Designing a minibinder against a DUF7793 domain

A phenylalanine at the end of a helix rich in leucine and lysine is the most distinctive residue of this site. The target is a DUF7793 domain-containing protein from Bacteroidota. All structures and outcomes here are computed, and none has been confirmed by experiment.

Target sequence: MSIYPNFKLCKTFPYGSIYKHDTRNIAMVVYAVDATIDLEEAQQIVQEVKSIVDINKNLFGVTMTLKGSTATEKARNFFANDKFSQEITKAMALVIHQLPQRLMLKIYLKFNKPKSPIKAFKSLSSAMNWINTIEHSLIKEHDEIYS

Starting binder: MKFLNEEERRKLAIKILEYVEEDGPDDPEEIVDAIKEYININGLDEREVLKILVYFFDDDDDDDKYMIENDEDIKELVKLLKEELQ

Backbone model:
């Protein structure tokens, strides 16, 4: 039984869980309540995501933070500079339920421009709607080139 | 008079948000109360701190991508902070 519709649990760590969409090239990382993600955890997350996705297809990411979860400055810097996270992933949706965390992200984004599309949402459904829009755009673009 | 540069203002805003997150409120009115509590405990200038927070949280017309989906709670918080400045 999956807590998240259309997502299969692939790996569980003390600090969070990694899911893969049943039919689409979408990985989802859900950070556990009160988890602290430091550099080692960030590296493990990237390695596990690489092992479950198809890097030859358009890859989308979802990151969900539960209450009290946080990433250290070292972890944030790792994600910001990691080639897989910044160049391979076509879009990253951040699902952030708590208002103070969304405000902290807003401050961060004021001074740090991501290389690929990244956007924050209050809910998974809103995040998925945005990813659907981007995915459909890429499919149309591909069909126009190879038609 | 003491003036904070932009990096010092950013660090202060983050510290305030860390305090707010630790205390637990998630709704805009409770967050304003927590911000004012932090200001009072630390002996800060309320007017100056509120201006700093509005600067960071307000959706100004910057031409970068909208990185946070239209967030009704952020908009309400900014409205409340601006009302405190009046």
């Amino acid at each position: 039984m999956s807590i998240y519709p259309n997502f299969k649990l692939c790996k569980t760590f003390p600090y969070g869980s990694i899911y893969k969409h049943d039919t689409r090239n979408i990985a989802m990382v859900v950070y556990a309540v009160d988890a602290t993600i430091d550099l080692e955890e960030a590296q493990q997350i990237v390695q596990e995501v690489k092992s479950i996705v198809d890097i030859n297809k358009n890859l989308f990411g979802v990151t969900m933070t539960l209450k009290g979860s946080t990433a250290t400055e070292k972890a944030r810097n790792f994600f910001a500079n990691d080639k897989f996270s910044q160049e391979i992933t076509k879009a990253m949706a951040l699902v952030i339920h708590q208002l103070p965390q969304r405000l902290m992200l807003k401050i961060y984004l004021k001074f740090n421009k991501p290389k690929s599309p990244i956007k924050a949402f209050k809910s998974l459904s809103s995040a998925m709607n945005w990813i659907n829009t981007i995915e459909h755009s890429l499919i149309k673009e591909h069909d126009e080139i190879y038609s | 008079m003491k003036f904070l540069n932009e990096e010092e203002r950013r660090k202060l805003a983050i510290k305030i948000l860390e305090y707010v997150e630790e205390d637990g409120p998630d709704d805009p009115e409770e967050i304003v109360d927590a911000i004012k509590e932090y200001i009072n405990i630390n002996g800060l200038d309320e007017r100056e701190v509120l201006k700093i927070l509005v600067y960071f949280f307000d959706d100004d017309d910057d031409d970068d991508k909208y990185m946070i989906e239209n967030d009704e709670d952020i908009k309400e918080l900014v409205k409340l902070l601006k009302e405190e400045l009046q």

The binder has 86 residues, and every target residue named below has a higher number. Its helices lie against the target helix running from L99 to that phenylalanine, F111, while an acidic loop and short strand approach the target strand around A120. Each variant is built on and compared with the template, the best design so far, and is carried forward only if it does better.

With L17W/D58E/D71E, predicted binding is reduced. In the first helix, tryptophan keeps the leucine's contacts with L103 and M104 and reaches P100 and I107. However, the loop's salt bridge from position 71 to R102 disappears, as does E21's hydrogen bond to Q101, and these losses may outweigh the extra packing.

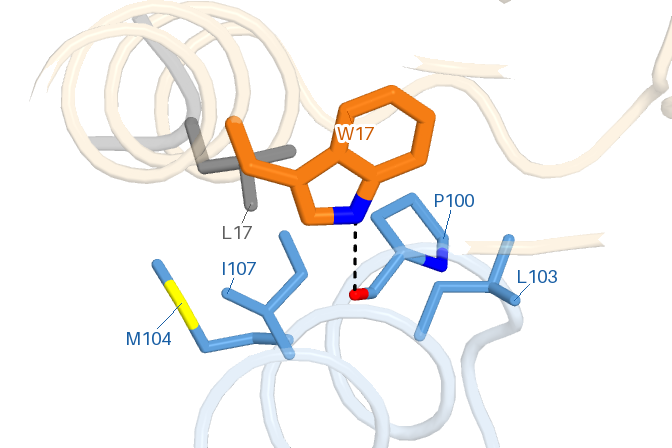
L17W beside target P100, L103, M104 and I107, with the old side chain gray, the new one orange and target residues blue. Throughout, dashed lines are the polar contacts of just the one model drawn; the text goes by what most predictions agree on, which may be fewer bonds.

P28I/D58Q/Y66Q leaves predicted binding essentially unchanged. Position 28, in the second helix, loosens against L99, while the glutamines only graze K106 and K119. Neither D58 nor Y66 had a firm contact to lose.

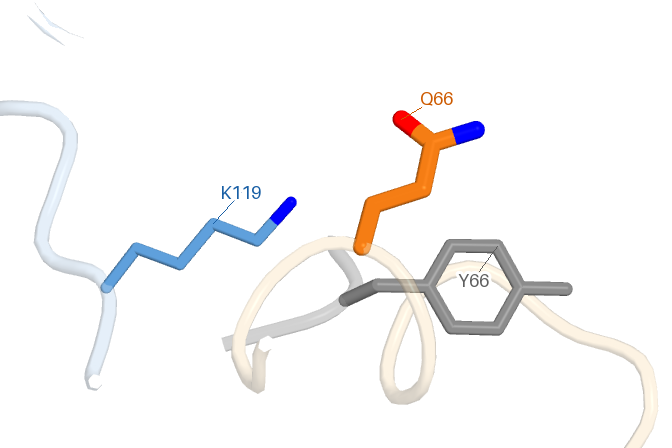
Y66Q near target K119.

E18T/K65L/Y66F is about as likely to bind as the template, by the model. T18 stays marginal, but L65 settles against P114, K115 and P117 and hydrogen-bonds to I118 through its backbone. F66 meets L109, P114 and I118. Why these gains bring no benefit is unclear.

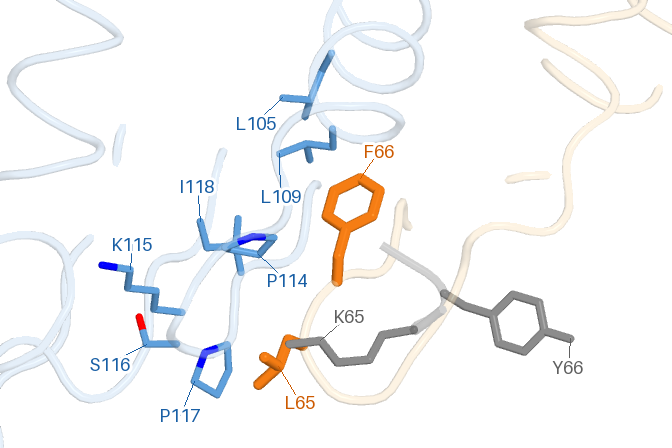
Y66F and K65L near target L109 and P114 to I118, with the old binder overlaid on the new pose.

For R10M/L17I/D60K/D73E, predicted binding is effectively unchanged. M10 keeps F111 but loses I107, I17 adds P100, and position 60 stays off the target. In the fourth helix, E73 preserves the aspartate's salt bridges to R102 and K122, so the chemistry is largely conserved.

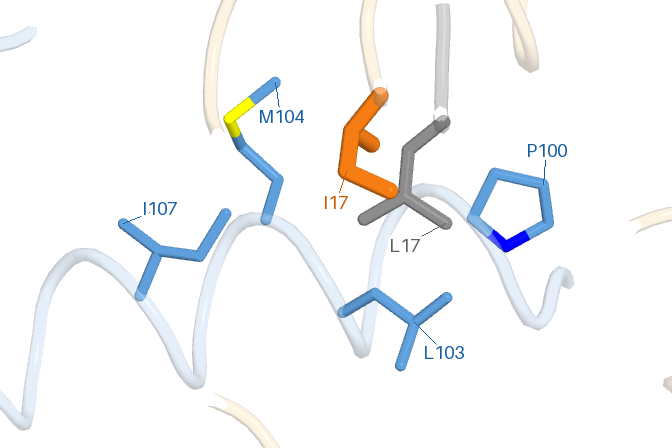
L17I beside target P100, L103, M104 and I107.

Y66A/M67S/I68V improves predicted binding and becomes the template. All three substitutions shrink side chains on the binder's strand. A66 packs against L109 and P114, V68 adds L105 to its contacts with K106 and A120, and S67 forms backbone hydrogen bonds with I118 and A120, which methionine only brushed. Less bulk probably lets the strands pair as in a beta sheet, though no single substitution can take the credit.

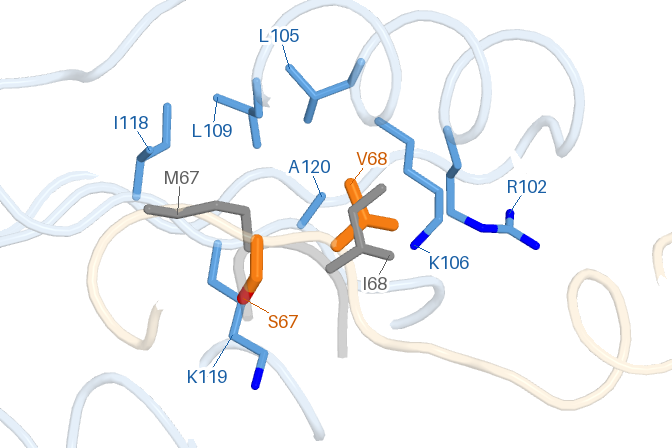
I68V and M67S among target L105, K106, L109 and I118 to A120.

F57R/A66D/S67N/E69Q is much less likely to bind, by the model. Position 57, in the third helix, gives up its packing on L103 and I107, leaving a backbone hydrogen bond to K110. A66's packing and the strand pairing at 67 and 69 also vanish. Charged residues at 57 and 66 seem poorly suited to these nonpolar patches.

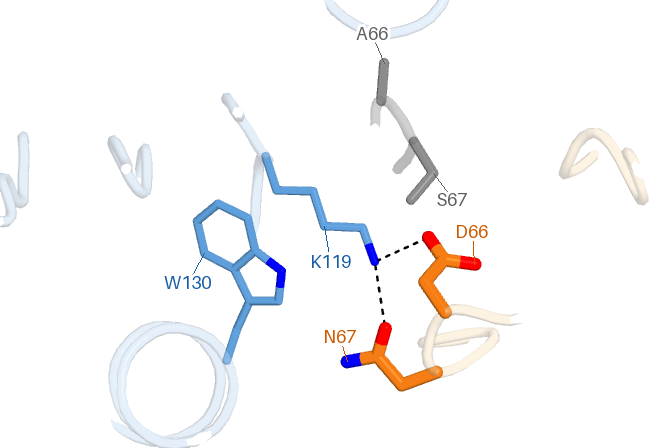
S67N and A66D near target K119 and W130, with the old binder overlaid on the new pose.

Predicted binding is reduced for I31M/F57E/K65F/S67I. M31 still covers L99 and P100, but glutamate at 57 abandons L103 and I107. F65 and I67 trade backbone hydrogen bonds for packing, on K113 to K115 and on K119 and W130 respectively, apparently a poor substitute for strand pairing.

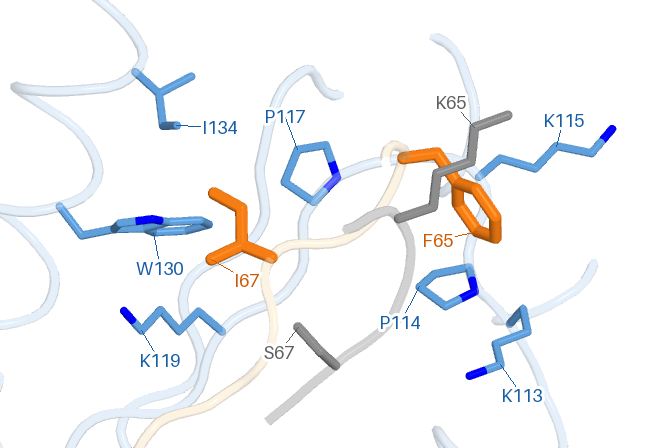
S67I and K65F near target K113 to K115, K119 and W130, with the old binder overlaid on the new pose.

F57L/V68A/D73G lowers predicted binding. Leucine retains L103 and I107, but A68 leaves L105, K106 and A120 for N129, and A66 loses its packing. G73 cannot form the salt bridge to K122. The shift suggests that position 68 needs enough bulk to seat the strand.

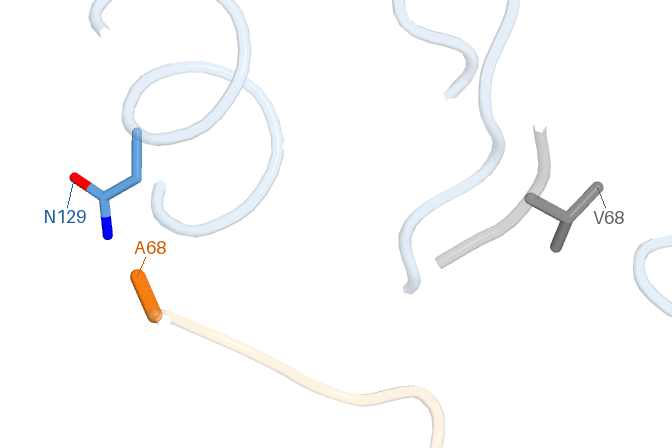
V68A near target N129, with the old binder overlaid on the new pose.

By the model, G24A/S67N/E69I/D71E is less likely to bind. A24 only skims Q98. N67 reaches L109 and hydrogen-bonds to I118, but neither it nor I69 keeps the backbone pairing with A120. Glutamate at 71 again misses R102, hinting that the shorter aspartate fits better.

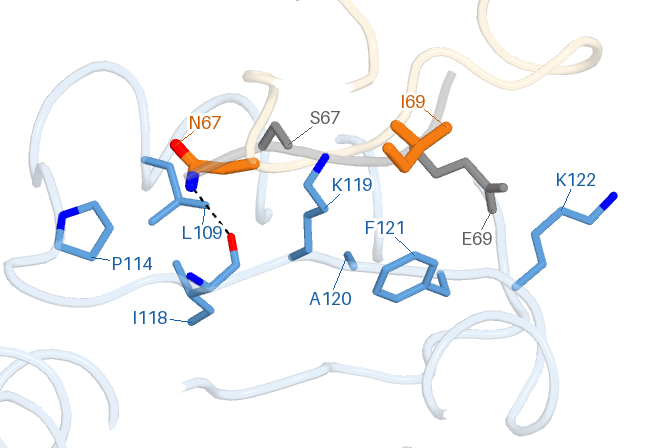
S67N and E69I beside target L109 and I118 to F121.

With L17T/E21S/D26A/D63V, predicted binding is reduced. T17 no longer reaches P100, and S21 lets go of Q101 and M104. In the loops, A26 loses the hydrogen bond to L99's backbone and V63 the salt bridge to K113. Any of these losses could contribute.

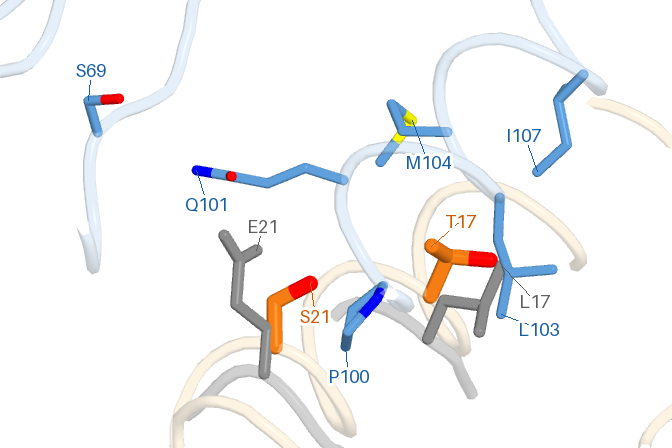
L17T and E21S near target P100, Q101, L103 and M104.

E6M/F57H/D63L reduces predicted binding sharply. The model cannot place this binder with confidence, so no new contacts can be read. The original residues met F111, the L103 and I107 patch, and K113, respectively, and polar histidine may be a poor match for that patch.

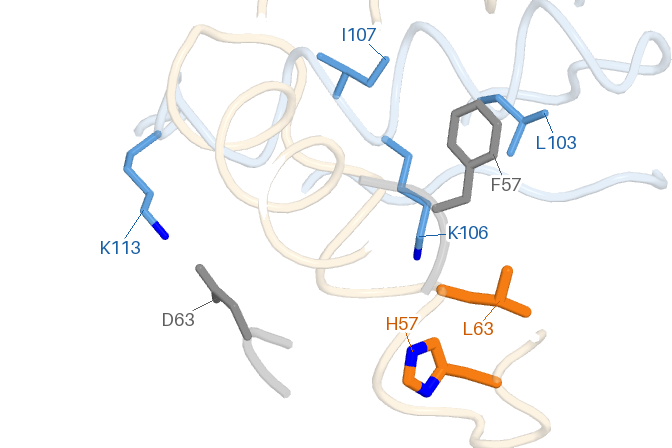
D63L and F57H near target L103, I107 and K113, with the variant overlaid on the template's pose.

E6I/R10M/E21S/K79E is more likely to bind, by the model, and becomes the template. I6 packs on F111 and M10 on I107 and F111, as their charged predecessors did, but nonpolar side chains plausibly suit this surface better. S21 exchanges Q101 and M104 for P100, E79 stays off the target, and K65 gains contacts with K115 and S116. R10M and E21S both appeared in earlier variants that brought no gain, so the combination may matter.

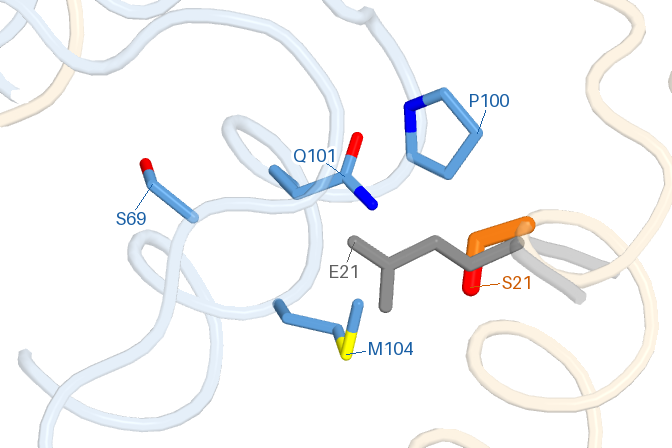
E21S near target P100, Q101 and M104.

Predicted binding is reduced with E18M/D64T/D73P/I74Q. M18 gains packing on M104, and Q74 adds a hydrogen bond to K106 while keeping L99 and L103. But T64 gives up the salt bridge to K113, and P73 those to R102 and K122. Losing these acids probably costs more, and proline may also disturb the fourth helix.

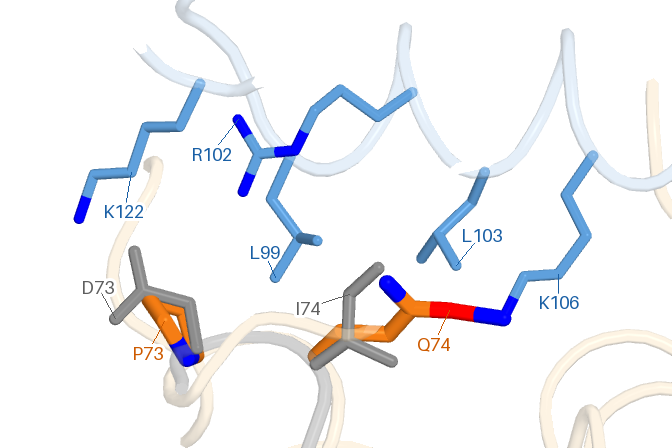
I74Q and D73P among target L99, R102, L103, K106 and K122.

L17M/S21A/Y55M leaves predicted binding about the same. Methionine covers P100, L103 and M104 just as leucine did. A21 makes only glancing contact, and position 55 releases K110, suggesting that neither contact is essential.

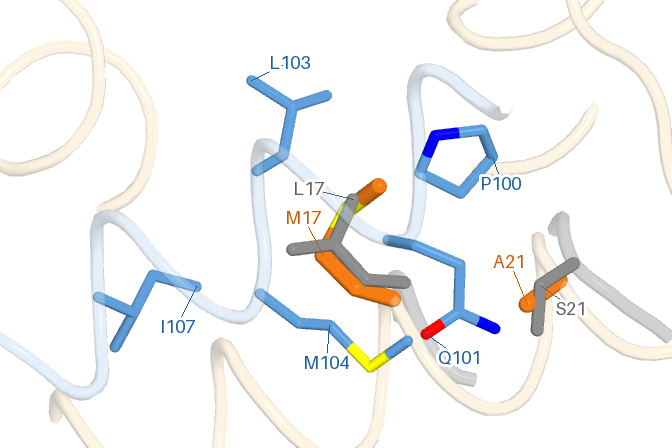
L17M and S21A near target P100, Q101, L103 and M104.

S21D/D61N/A66F/I74G is far less likely to bind, by the model. D21 hydrogen-bonds to Q101 and F66 adds K113 and P117, but neighboring K65 loses K115 and S116. N61 drops the salt bridge to K106, and G74 no longer packs on L99 and L103. Since phenylalanine at 66 was tolerated earlier, albeit on a different strand sequence, the lost charge and packing are likelier causes.

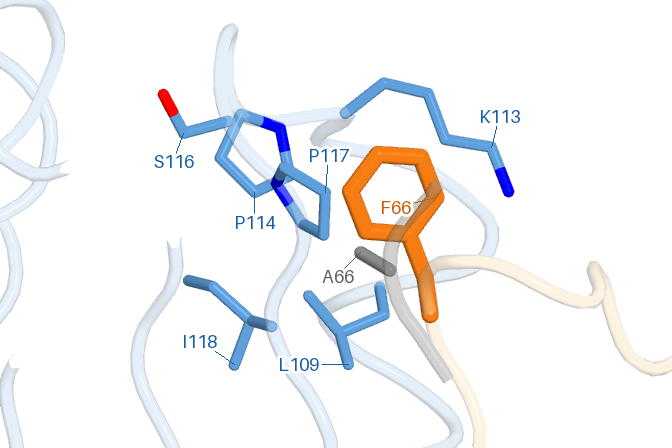
A66F beside target L109, K113, P114 and P117.

For L17I/S21Q/D64E/D73E, predicted binding is reduced. I17 and Q21 keep the existing contacts, but E64 loses K113 and E73 loses K122. Elsewhere, I6 and F56 come away from F111. Individually mild substitutions seem to shift the binder when combined.

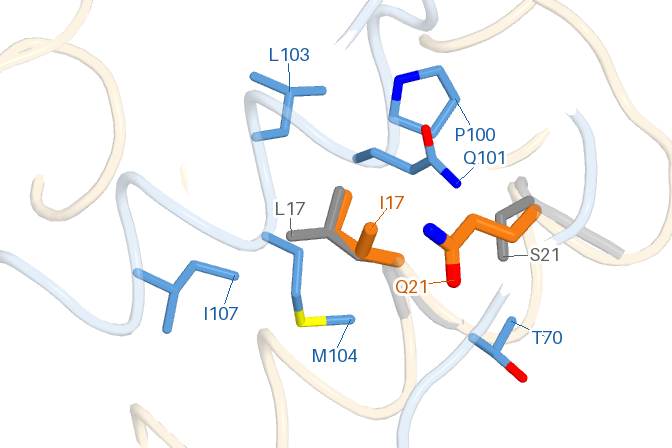
L17I and S21Q near target P100, L103 and M104, with the old binder overlaid on the new pose.

With S21Q/D62E/D73E, predicted binding is practically unchanged. Q21 hydrogen-bonds to Q101, E62 loses the salt bridge to K119, and E73 holds both R102 and K122. Because S21Q and D73E are tolerated here, the preceding decline may trace to D64E or L17I.

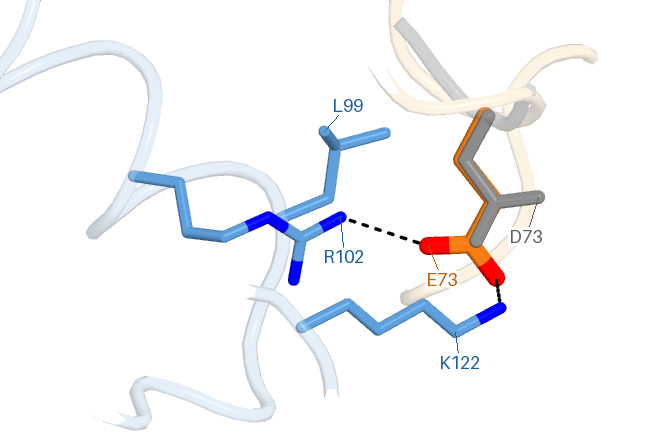
D73E beside target L99, R102 and K122.

The best design overall combines Y66A/M67S/I68V with E6I/R10M/E21S/K79E. By the model, it is far more likely to bind than the starting binder, and its interface is predicted with confidence.

Final binder: MKFLNIEERMKLAIKILEYVSEDGPDDPEEIVDAIKEYININGLDEREVLKILVYFFDDDDDDDKASVENDEDIKELVELLKEELQ

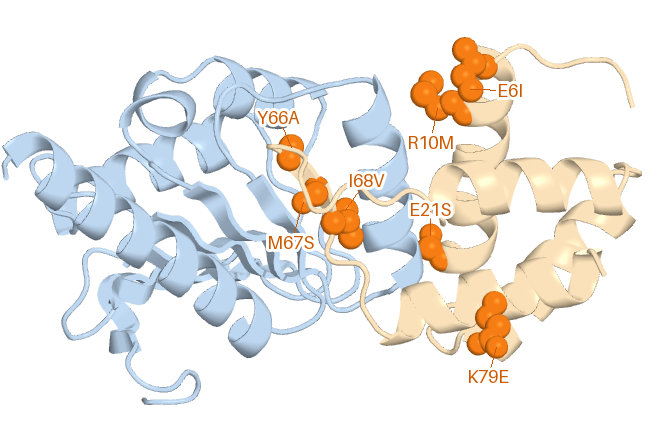
The final complex, with the target pale blue, the binder pale orange and side chains that differ from the start as orange spheres.

The predictions favor nonpolar cover along the target helix: I6, M10 and F56 around F111, I14 on M104 and I107, leucine or methionine at 17, F57 on L103 and I107, and I31 and I74 near L99. They favor a compact strand, with A66, S67 and V68 alongside E69, pairing with the backbone of I118 and A120. Around this core they favor acids facing the target's basic residues: D61 for K106, D64 for K113, D71 for R102, and aspartate or glutamate at 73 for R102 and K122.

The changes to avoid, although always tested alongside others, are charged or polar residues at 57, larger side chains at 67, trimming 68 or 74 to alanine or glycine, and removing those acids or lengthening the ones at 64 and 71.